The target was the regulatory protein RecX from Aeromicrobium.

Target sequence: MTSEELAGFAKEVVIRKLSERAHSRSDLAQALAKKQVPEGVVEATLAKFEVAGLIDDEEFARSWVQARQRGKGLSSRALANELRTKGVDDEISKEVIGELDPADELAAAHRLVRTKLRSMSRFDDTTKTRRLVGMLARKGYPSQLAFQVVRDELGAEIEPLESM

Starting minibinder sequence: MSEEERKKLIRKLKKYVRKLRRLRRRGKHSEEAGEEAEKIIEELKRLLVKIFDNDEDFEAFQKEFSRDGGLTLRKILDMLRDFRRYYRRRR

Predicted complex (target, then binder):
Amino acid sequence: MTSEELAGFAKEVVIRKLSERAHSRSDLAQALAKKQVPEGVVEATLAKFEVAGLIDDEEFARSWVQARQRGKGLSSRALANELRTKGVDDEISKEVIGELDPADELAAAHRLVRTKLRSMSRFDDTTKTRRLVGMLARKGYPSQLAFQVVRDELGAEIEPLESM
Amino acid sequence: MSEEERKKLIRKLKKYVRKLRRLRRRGKHSEEAGEEAEKIIEELKRLLVKIFDNDEDFEAFQKEFSRDGGLTLRKILDMLRDFRRYYRRRR
Repeated sequence: MTSEELAGFAKEVVIRKLSERAHSRSDLAQALAKKQVPEGVVEATLAKFEVAGLIDDEEFARSWVQARQRGKGLSSRALANELRTKGVDDEISKEVIGELDPADELAAAHRLVRTKLRSMSRFDDTTKTRRLVGMLARKGYPSQLAFQVVRDELGAEIEPLESM
Repeated sequence: MSEEERKKLIRKLKKYVRKLRRLRRRGKHSEEAGEEAEKIIEELKRLLVKIFDNDEDFEAFQKEFSRDGGLTLRKILDMLRDFRRYYRRRR
């Protein structure tokens, strides 16, 4: 393909992806590289979209964090790591993560444990604790918080007064 | 591309945007409405590629589009995303 044909192809790919959702600059660069678009063409193409305000890593970060916290219950630490993997600048990630309410993070951890517990009725409390704390650890929750959440939820299970 | 060709492209974009807005306002979730919207969305994507085809055309388009009122390239993309979310649930 000629340089002009490669540029046209790159623009079509970027427009198609942006029409579906926001993407980080790095995400789009990797998608184009995977389609074997030369680096010079990738950078020239993305610069045009960035100047036009159509690539915005802050917008991407906010959208990503909202979707991932609600969809997977990830901790602030895990969300920051995902943004870094997506190539979002650390200062943007820090600002976006800093806007999150700690109460929402705590509520997400409780919800994750409650949901998982419903499939664990056959296990003793030692096994439940080990597995649930491990689940929260994989989602980036600090150990102290994870144990506290699991202990609270197991206490509620032992006292079946209110499970709401 | 010439100034006249660029104006034709802008008019065509505005026409498709108006069509999509009418479909969204009607609120229909039928398979027919989704197919019509998808056809218009593909035409809009094709026109957007033409805008980005040449740096001179892109810059001229941005200036003229901003000058002619509240429709921007960003608003077109936001509308496309809204339509895909709206109809994706029905598929």

All structures and effects described here came from computational prediction, not measurement, and may not reflect real binding.

The first mutant changed L to E at position 48 and F to V at position 52, both in the binder's second helix. L48 had rested against target I15, while F52 lay among target K11, I15, F49 and L54 and made a backbone hydrogen bond to K11. Relative to the parent (the best design so far, here the starting sequence), the mutations greatly reduced predicted binding. No reliable complex was obtained. A charge beside I15 and the loss of a large ring could both have disrupted this mostly hydrophobic patch.

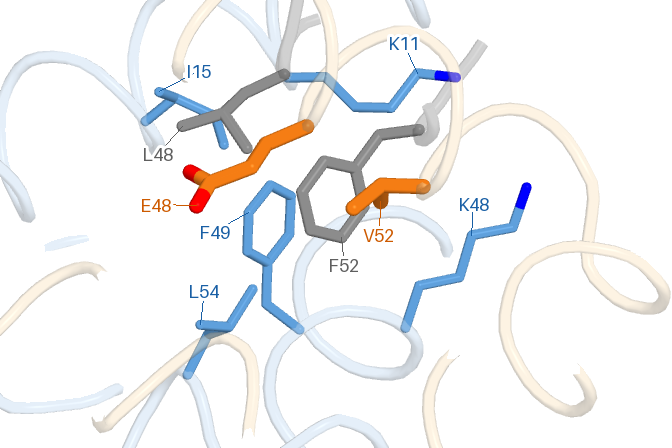
F to V at position 52 and L to E at position 48 near target K11, I15, F49 and L54, with old side chains in gray, new ones in orange and target residues in blue. Dashes in these pictures mark polar contacts in a single prediction; a bond that most other predictions lack is treated as absent in the text.

The next mutant again changed L to E at position 48, now with F to L at position 52 and R to P at position 84. The first two sites had covered target I15, and R84, in the fourth helix, had touched target E20. These mutations yielded a far looser predicted binder, whose placement was uncertain. Leucine kept position 52 hydrophobic, but the charge at 48 remained, and proline may have distorted the fourth helix.

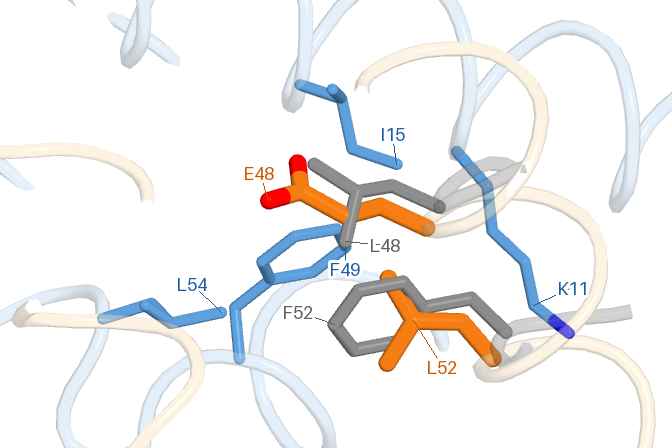
F to L at position 52 and L to E at position 48, with target K11, I15, F49 and L54.

Another mutant combined L to S at position 48, R to K at position 81 and R to T at position 88. L48 had contacted target I15, and the loop residue R88 had grazed target E20. R81, in the fourth helix, had hydrogen-bonded to the backbone of target L18 and S19, lain along S19 to A22 and formed a salt bridge with E59. With these mutations in the sequence, predicted affinity was lower. No dependable binding geometry emerged, although lost hydrophobic surface at 48 or altered hydrogen bonding at 81 could have contributed.

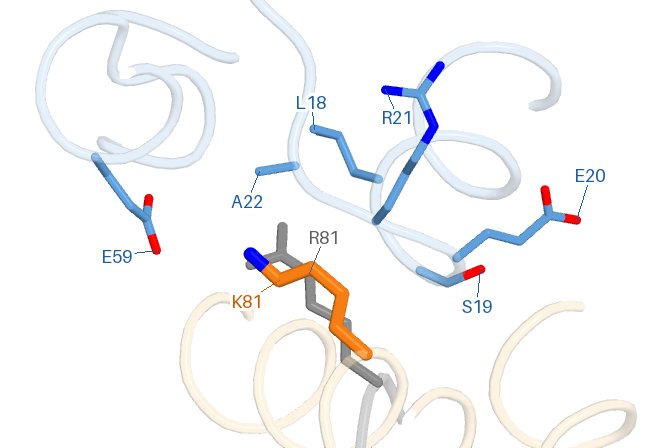
R to K at position 81, with target L18 to A22 and E59.

K to Q at position 45 was paired with L to M at position 80. K45, in the second helix, had only brushed target I15, R16 and S19, and L80, in the fourth, had leaned on S19. The pair strengthened the predicted interaction, and this mutant became the parent. Q45 settled against target I15 and hydrogen-bonded to S19, M80 kept the S19 contact, and binder R84 gained a hydrogen bond to the same serine. Removing a positive charge near target R16 may have helped, though neither mutation was tested alone.

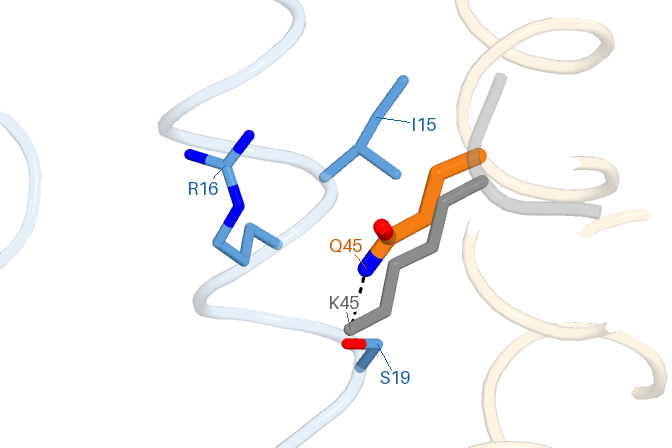
K to Q at position 45, with target I15, R16 and S19.

The following mutant carried L to F at position 48, V to T at position 49 and L to I at position 73. In the second helix, L48 had touched target I15 and V49 had touched E12 and I15, while L73 in the fourth helix had met target L54. The predicted effect on binding was a reduction. The complex could not be modelled with confidence, leaving it unclear whether the added bulk, the new hydroxyl or the changed branching mattered most.

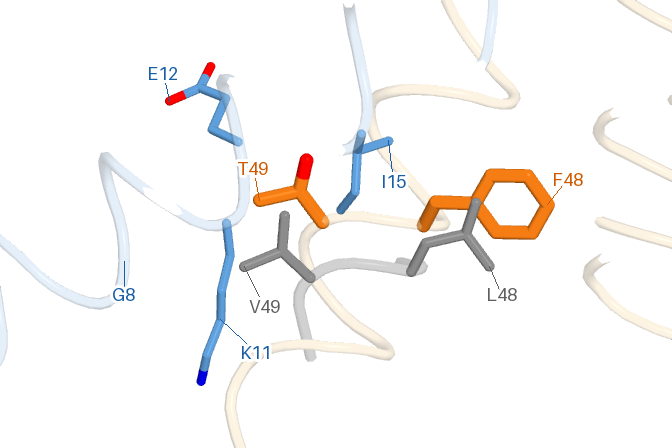
V to T at position 49 and L to F at position 48, with target G8, K11, E12 and I15.

F to Y at position 52 was then combined with R to K at position 81. F52 had occupied the patch formed by target K11, I15, F49 and L54, and R81 had bridged the L18 backbone and E59. Applied to the parent, these mutations gave a looser predicted binder with no well-defined position on the target. Both were conservative, but a hydroxyl may have suited the hydrophobic patch poorly, and lysine may not have reproduced the hydrogen-bonding geometry of arginine.

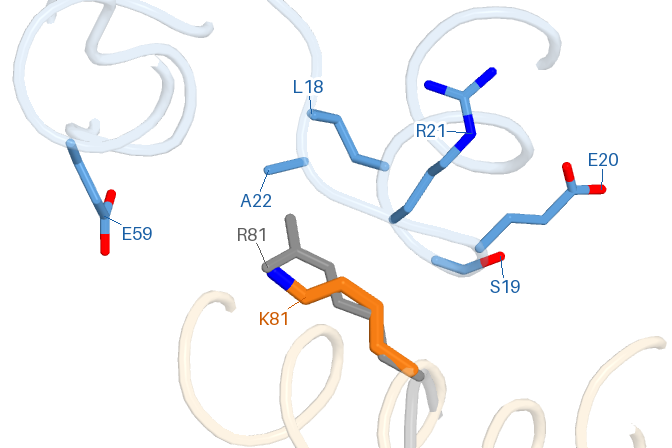
R to K at position 81, with target L18 to A22 and E59.

A further mutant changed V to T at position 49 and M to E at position 80, which had contacted target E12 and I15, and target S19, respectively. Once both were present, the expected affinity fell. T49 retained only a faint contact with its neighbors on the target, perhaps because a short polar side chain covered I15 poorly. E80 formed a hydrogen bond to target S19, but binder R84 lost its own, so one polar contact was simply traded for another.

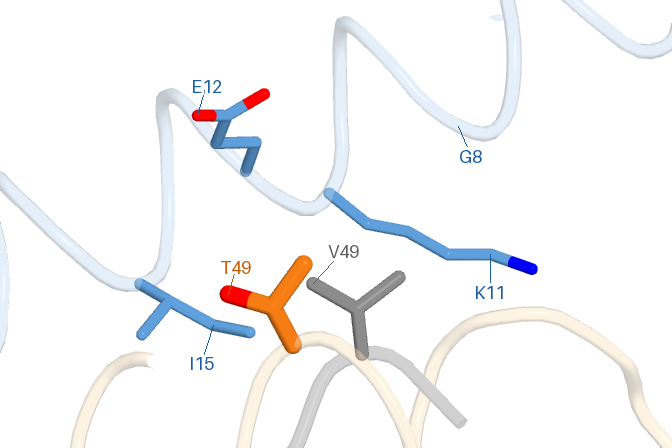
V to T at position 49, with target G8, K11, E12 and I15.

F to Y at position 52 was next tested with F to W at position 58 and M to L at position 80. F52 had reached target K11, I15, F49 and L54, F58 in the third helix had covered target A52, and M80 had touched target S19. The combination weakened the modelled interaction. W58 and L80 kept their partners, whereas Y52 held on to target K11 and I15 but lost F49 and L54. This suggested that the hydroxyl kept the ring out of the hydrophobic patch, although the other mutations may have shared the cost.

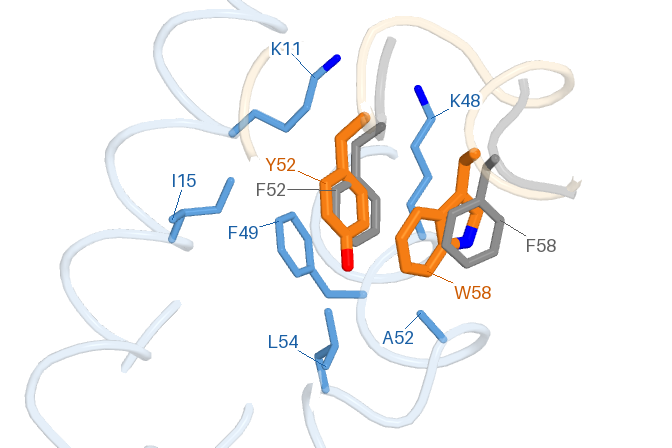
F to Y at position 52 and F to W at position 58, with target K11, I15, F49, A52 and L54.

L to F at position 48 was paired with L to E at position 77. L48 had lain against target I15, and L77, in the fourth helix, against target L18, S19 and L54. Compared with the parent, predicted binding dropped sharply, and no trustworthy complex was found. Burying a carboxylate between two target leucines was a likely cause, though F48 had also appeared in an earlier unfavorable mutant.

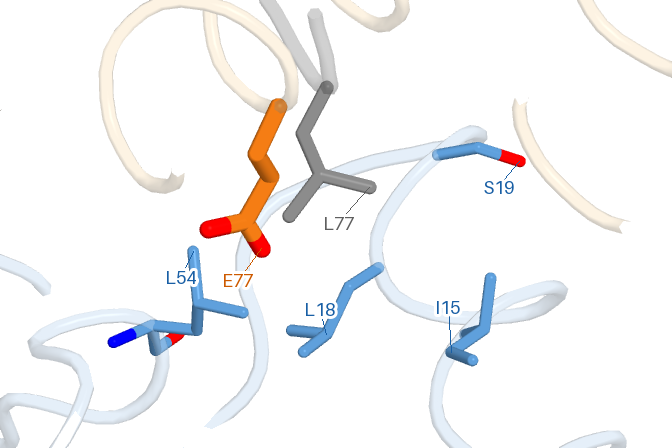
L to E at position 77, with target I15, L18, S19 and L54.

The next mutant changed N to L at position 54 and F to Y at position 58. N54, in the loop after the second helix, had made no consistent target contact, and F58 had covered target A52. These mutations produced a tighter predicted binder and were carried forward. Y58 stayed on target A52 and binder L54 remained off the interface, but neighboring D53 gained a salt bridge with target K11. The benefit may therefore have been indirect, through the shape of the loop.

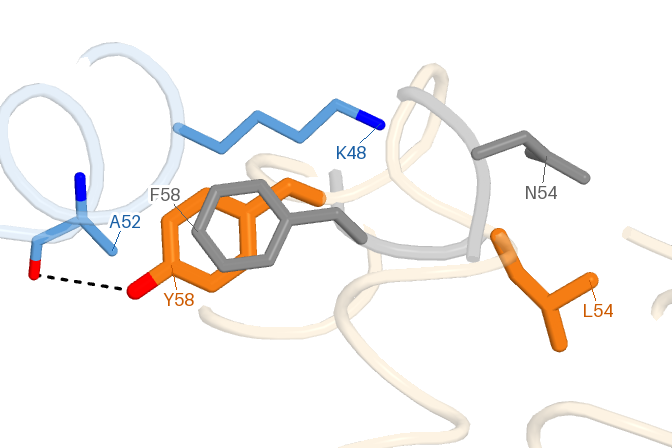
F to Y at position 58 and N to L at position 54, with target K48 and A52.

V to K at position 49 was introduced with R to T at position 84. V49 had contacted target K11, E12 and I15, and R84 had hydrogen-bonded to target S19. With these in place, predicted affinity was higher, and the mutant became the parent. K49 lay along target G8 and E12, T84 only skimmed S19 and E20, and binder R88 gained a salt bridge with E20. Positive charge near these two target glutamates plausibly outweighed the lost hydrogen bond.

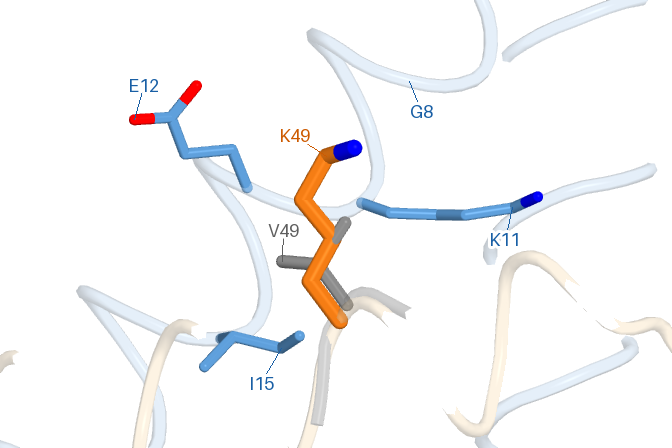
V to K at position 49, with target G8, K11, E12 and I15.

Three fourth-helix mutations followed: L to I at position 73, R to K at position 74 and L to F at position 77. L73 had touched target L54, R74 had formed a salt bridge with target E59, and L77 had contacted target L18, S19 and L54. Together they strengthened the predicted interaction and were retained. F77 spanned target I15, L18 and L54, while K74 kept the salt bridge and added contact with L54. I73 largely withdrew from target L54, and binder L48 and F52 loosened their contacts with target I15 and K48, respectively. The larger ring at 77 may have taken over some of the hydrophobic packing, but its contribution was not isolated.

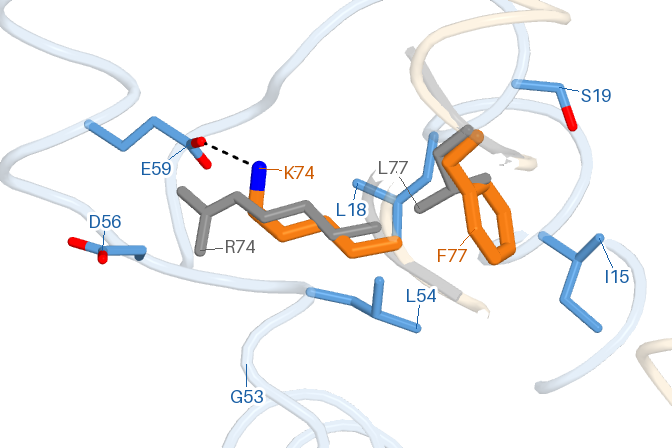
L to F at position 77 and R to K at position 74, with target I15, L18, L54 and E59.

K to E at position 49 was combined with F to W at position 77. K49 had lain along target G8, E12 and I15, and F77 across target I15, L18 and L54. The result for predicted binding was a large reduction. E49 placed a negative charge beside target E12, which was probably repulsive. W77 kept the hydrophobic contacts and added target S19, but binder K74 lost contact with target L54, possibly through crowding by the bulkier ring.

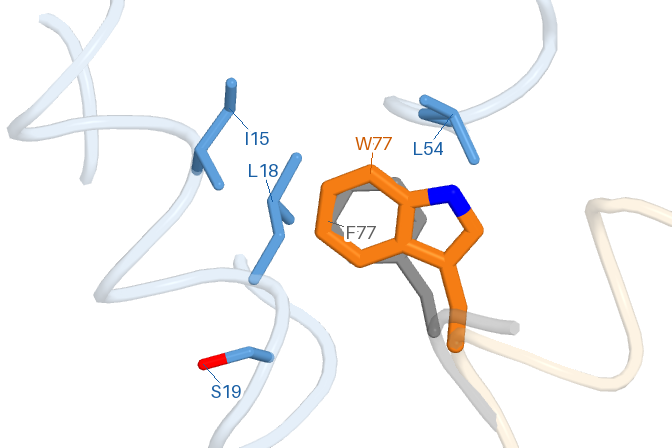
F to W at position 77, with target I15, L18, S19 and L54.

Another mutant altered the second helix with Q to I at position 45, K to I at position 49 and F to Q at position 52. Q45 had touched target I15 and R16 and hydrogen-bonded to S19, and K49 had faced target E12. F52 had contacted target K11, F49, A52 and L54, with backbone hydrogen bonds to K11 and K48. These mutations yielded a much looser predicted binder that sat differently on the target. Both isoleucines moved onto target F49 and L54, and Q52 shifted to target K48 and V51. Losing the aromatic anchor while gaining hydrophobic residues further along the helix may have driven the rearrangement.

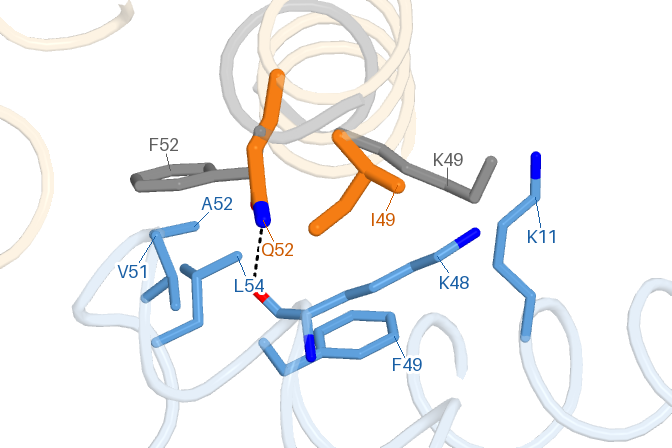
F to Q at position 52 and K to I at position 49, with the old binder laid onto the new pose beside target K48, F49, V51 and L54.

Q to I at position 45 was also tested with Y to F at position 58. Q45 had contacted target I15, R16 and S19, and Y58 had covered target A52. Once these were in the sequence, predicted affinity was essentially unchanged, and the parent was kept. I45 lost the hydrogen bond to target S19 but still touched I15 and R16, and F58 stayed on A52. Binder E42 and K49 gained salt bridges with target R16 and E12, respectively, and L48 replaced K49 against I15. These gains may have offset the loss, and the hydroxyl of Y58 appeared dispensable.

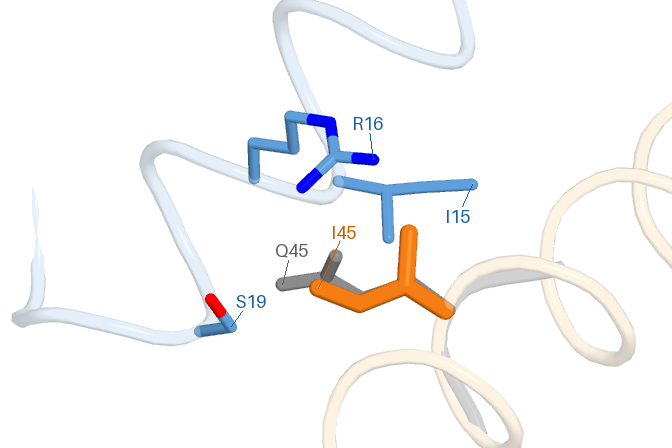
Q to I at position 45, with target I15, R16 and S19.

L to K at position 48 was paired with Y to V at position 58. L48 by then made only marginal contact with target I15, and Y58 rested on target A52. The pair severely weakened the predicted interaction, and the binder could not be placed reliably. Valine was perhaps too short to cover target A52, and L48 may have supported the binder's own fold more than its small interface role suggested.

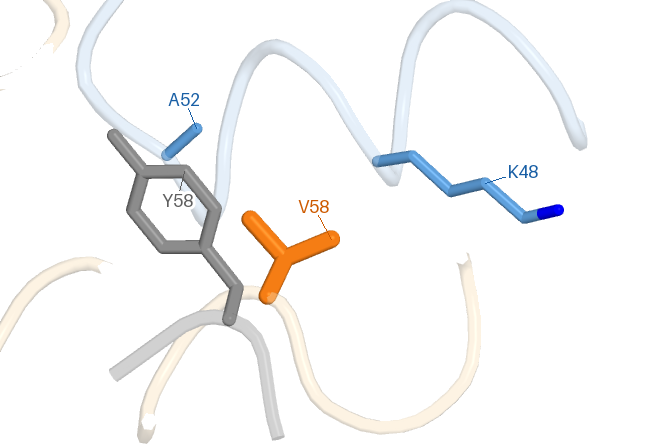
Y to V at position 58, with target K48 and A52.

The next mutant carried H to L at position 29, G to S at position 69 and R to Q at position 81. H29 and G69 lay in loops without persistent target contacts, while R81 had hydrogen-bonded to the backbone of target L18 and S19 and lain along E20 to A22. Their effect on predicted binding was essentially nil, so the parent was retained. L29 and S69 stayed off the interface, and Q81 preserved both hydrogen bonds, losing only the A22 contact. In this parent, where R81 no longer paired with target E59, hydrogen bonding seemed to matter more than charge.

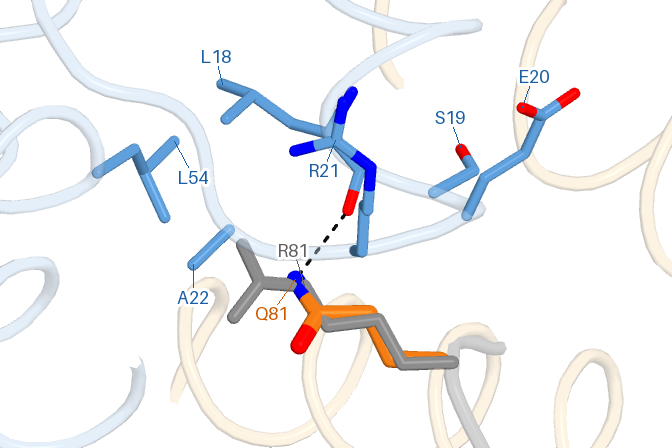
R to Q at position 81, with target L18 to A22.

The best design overall was therefore the mutant that introduced I73, K74 and F77, which also inherited Q45, K49, L54, Y58, M80 and T84. It was predicted to bind far better than the starting design, with a confidently modelled interface.

Final sequence: MSEEERKKLIRKLKKYVRKLRRLRRRGKHSEEAGEEAEKIIEELQRLLKKIFDLDEDYEAFQKEFSRDGGLTIKKIFDMMRDFTRYYRRRR

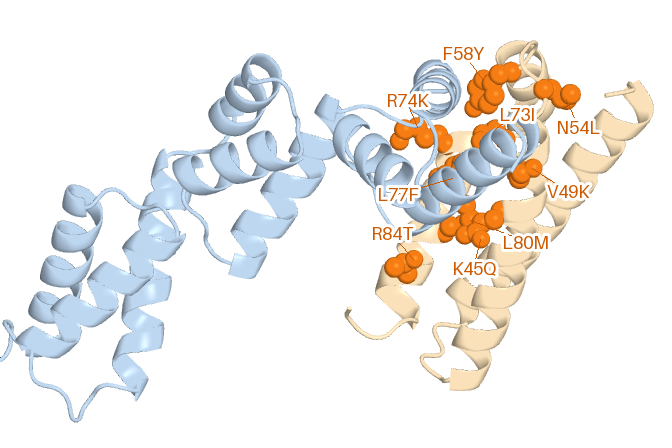
The whole final complex, with the target in pale blue, the binder in pale orange and side chains that differ from the start as orange spheres.

Overall, the predictions favored a hydrophobic center built on phenylalanine at binder positions 52 and 77, which together covered target I15, L18, F49, A52 and L54. Position 58 suited tyrosine or phenylalanine over target A52. Around this center, the predictions favored lysine at 49 near target E12, aspartate at 53 opposite K11 and a positive side chain at 74 opposite E59. Position 81 accepted arginine or glutamine, both of which hydrogen-bonded to the target backbone at L18. Position 45 accepted glutamine or isoleucine beside target I15 and R16, and the best design had methionine at 80 against S19 and threonine at 84 against E20.

The predictions disfavored every mutant that replaced binder L48 or F52. They also disfavored those with glutamate at 49, 77 or 80, threonine at 49, tryptophan at 58 or 77, valine at 58, lysine at 81 or proline at 84. Because every mutant carried several mutations, these preferences remained inferences from combinations.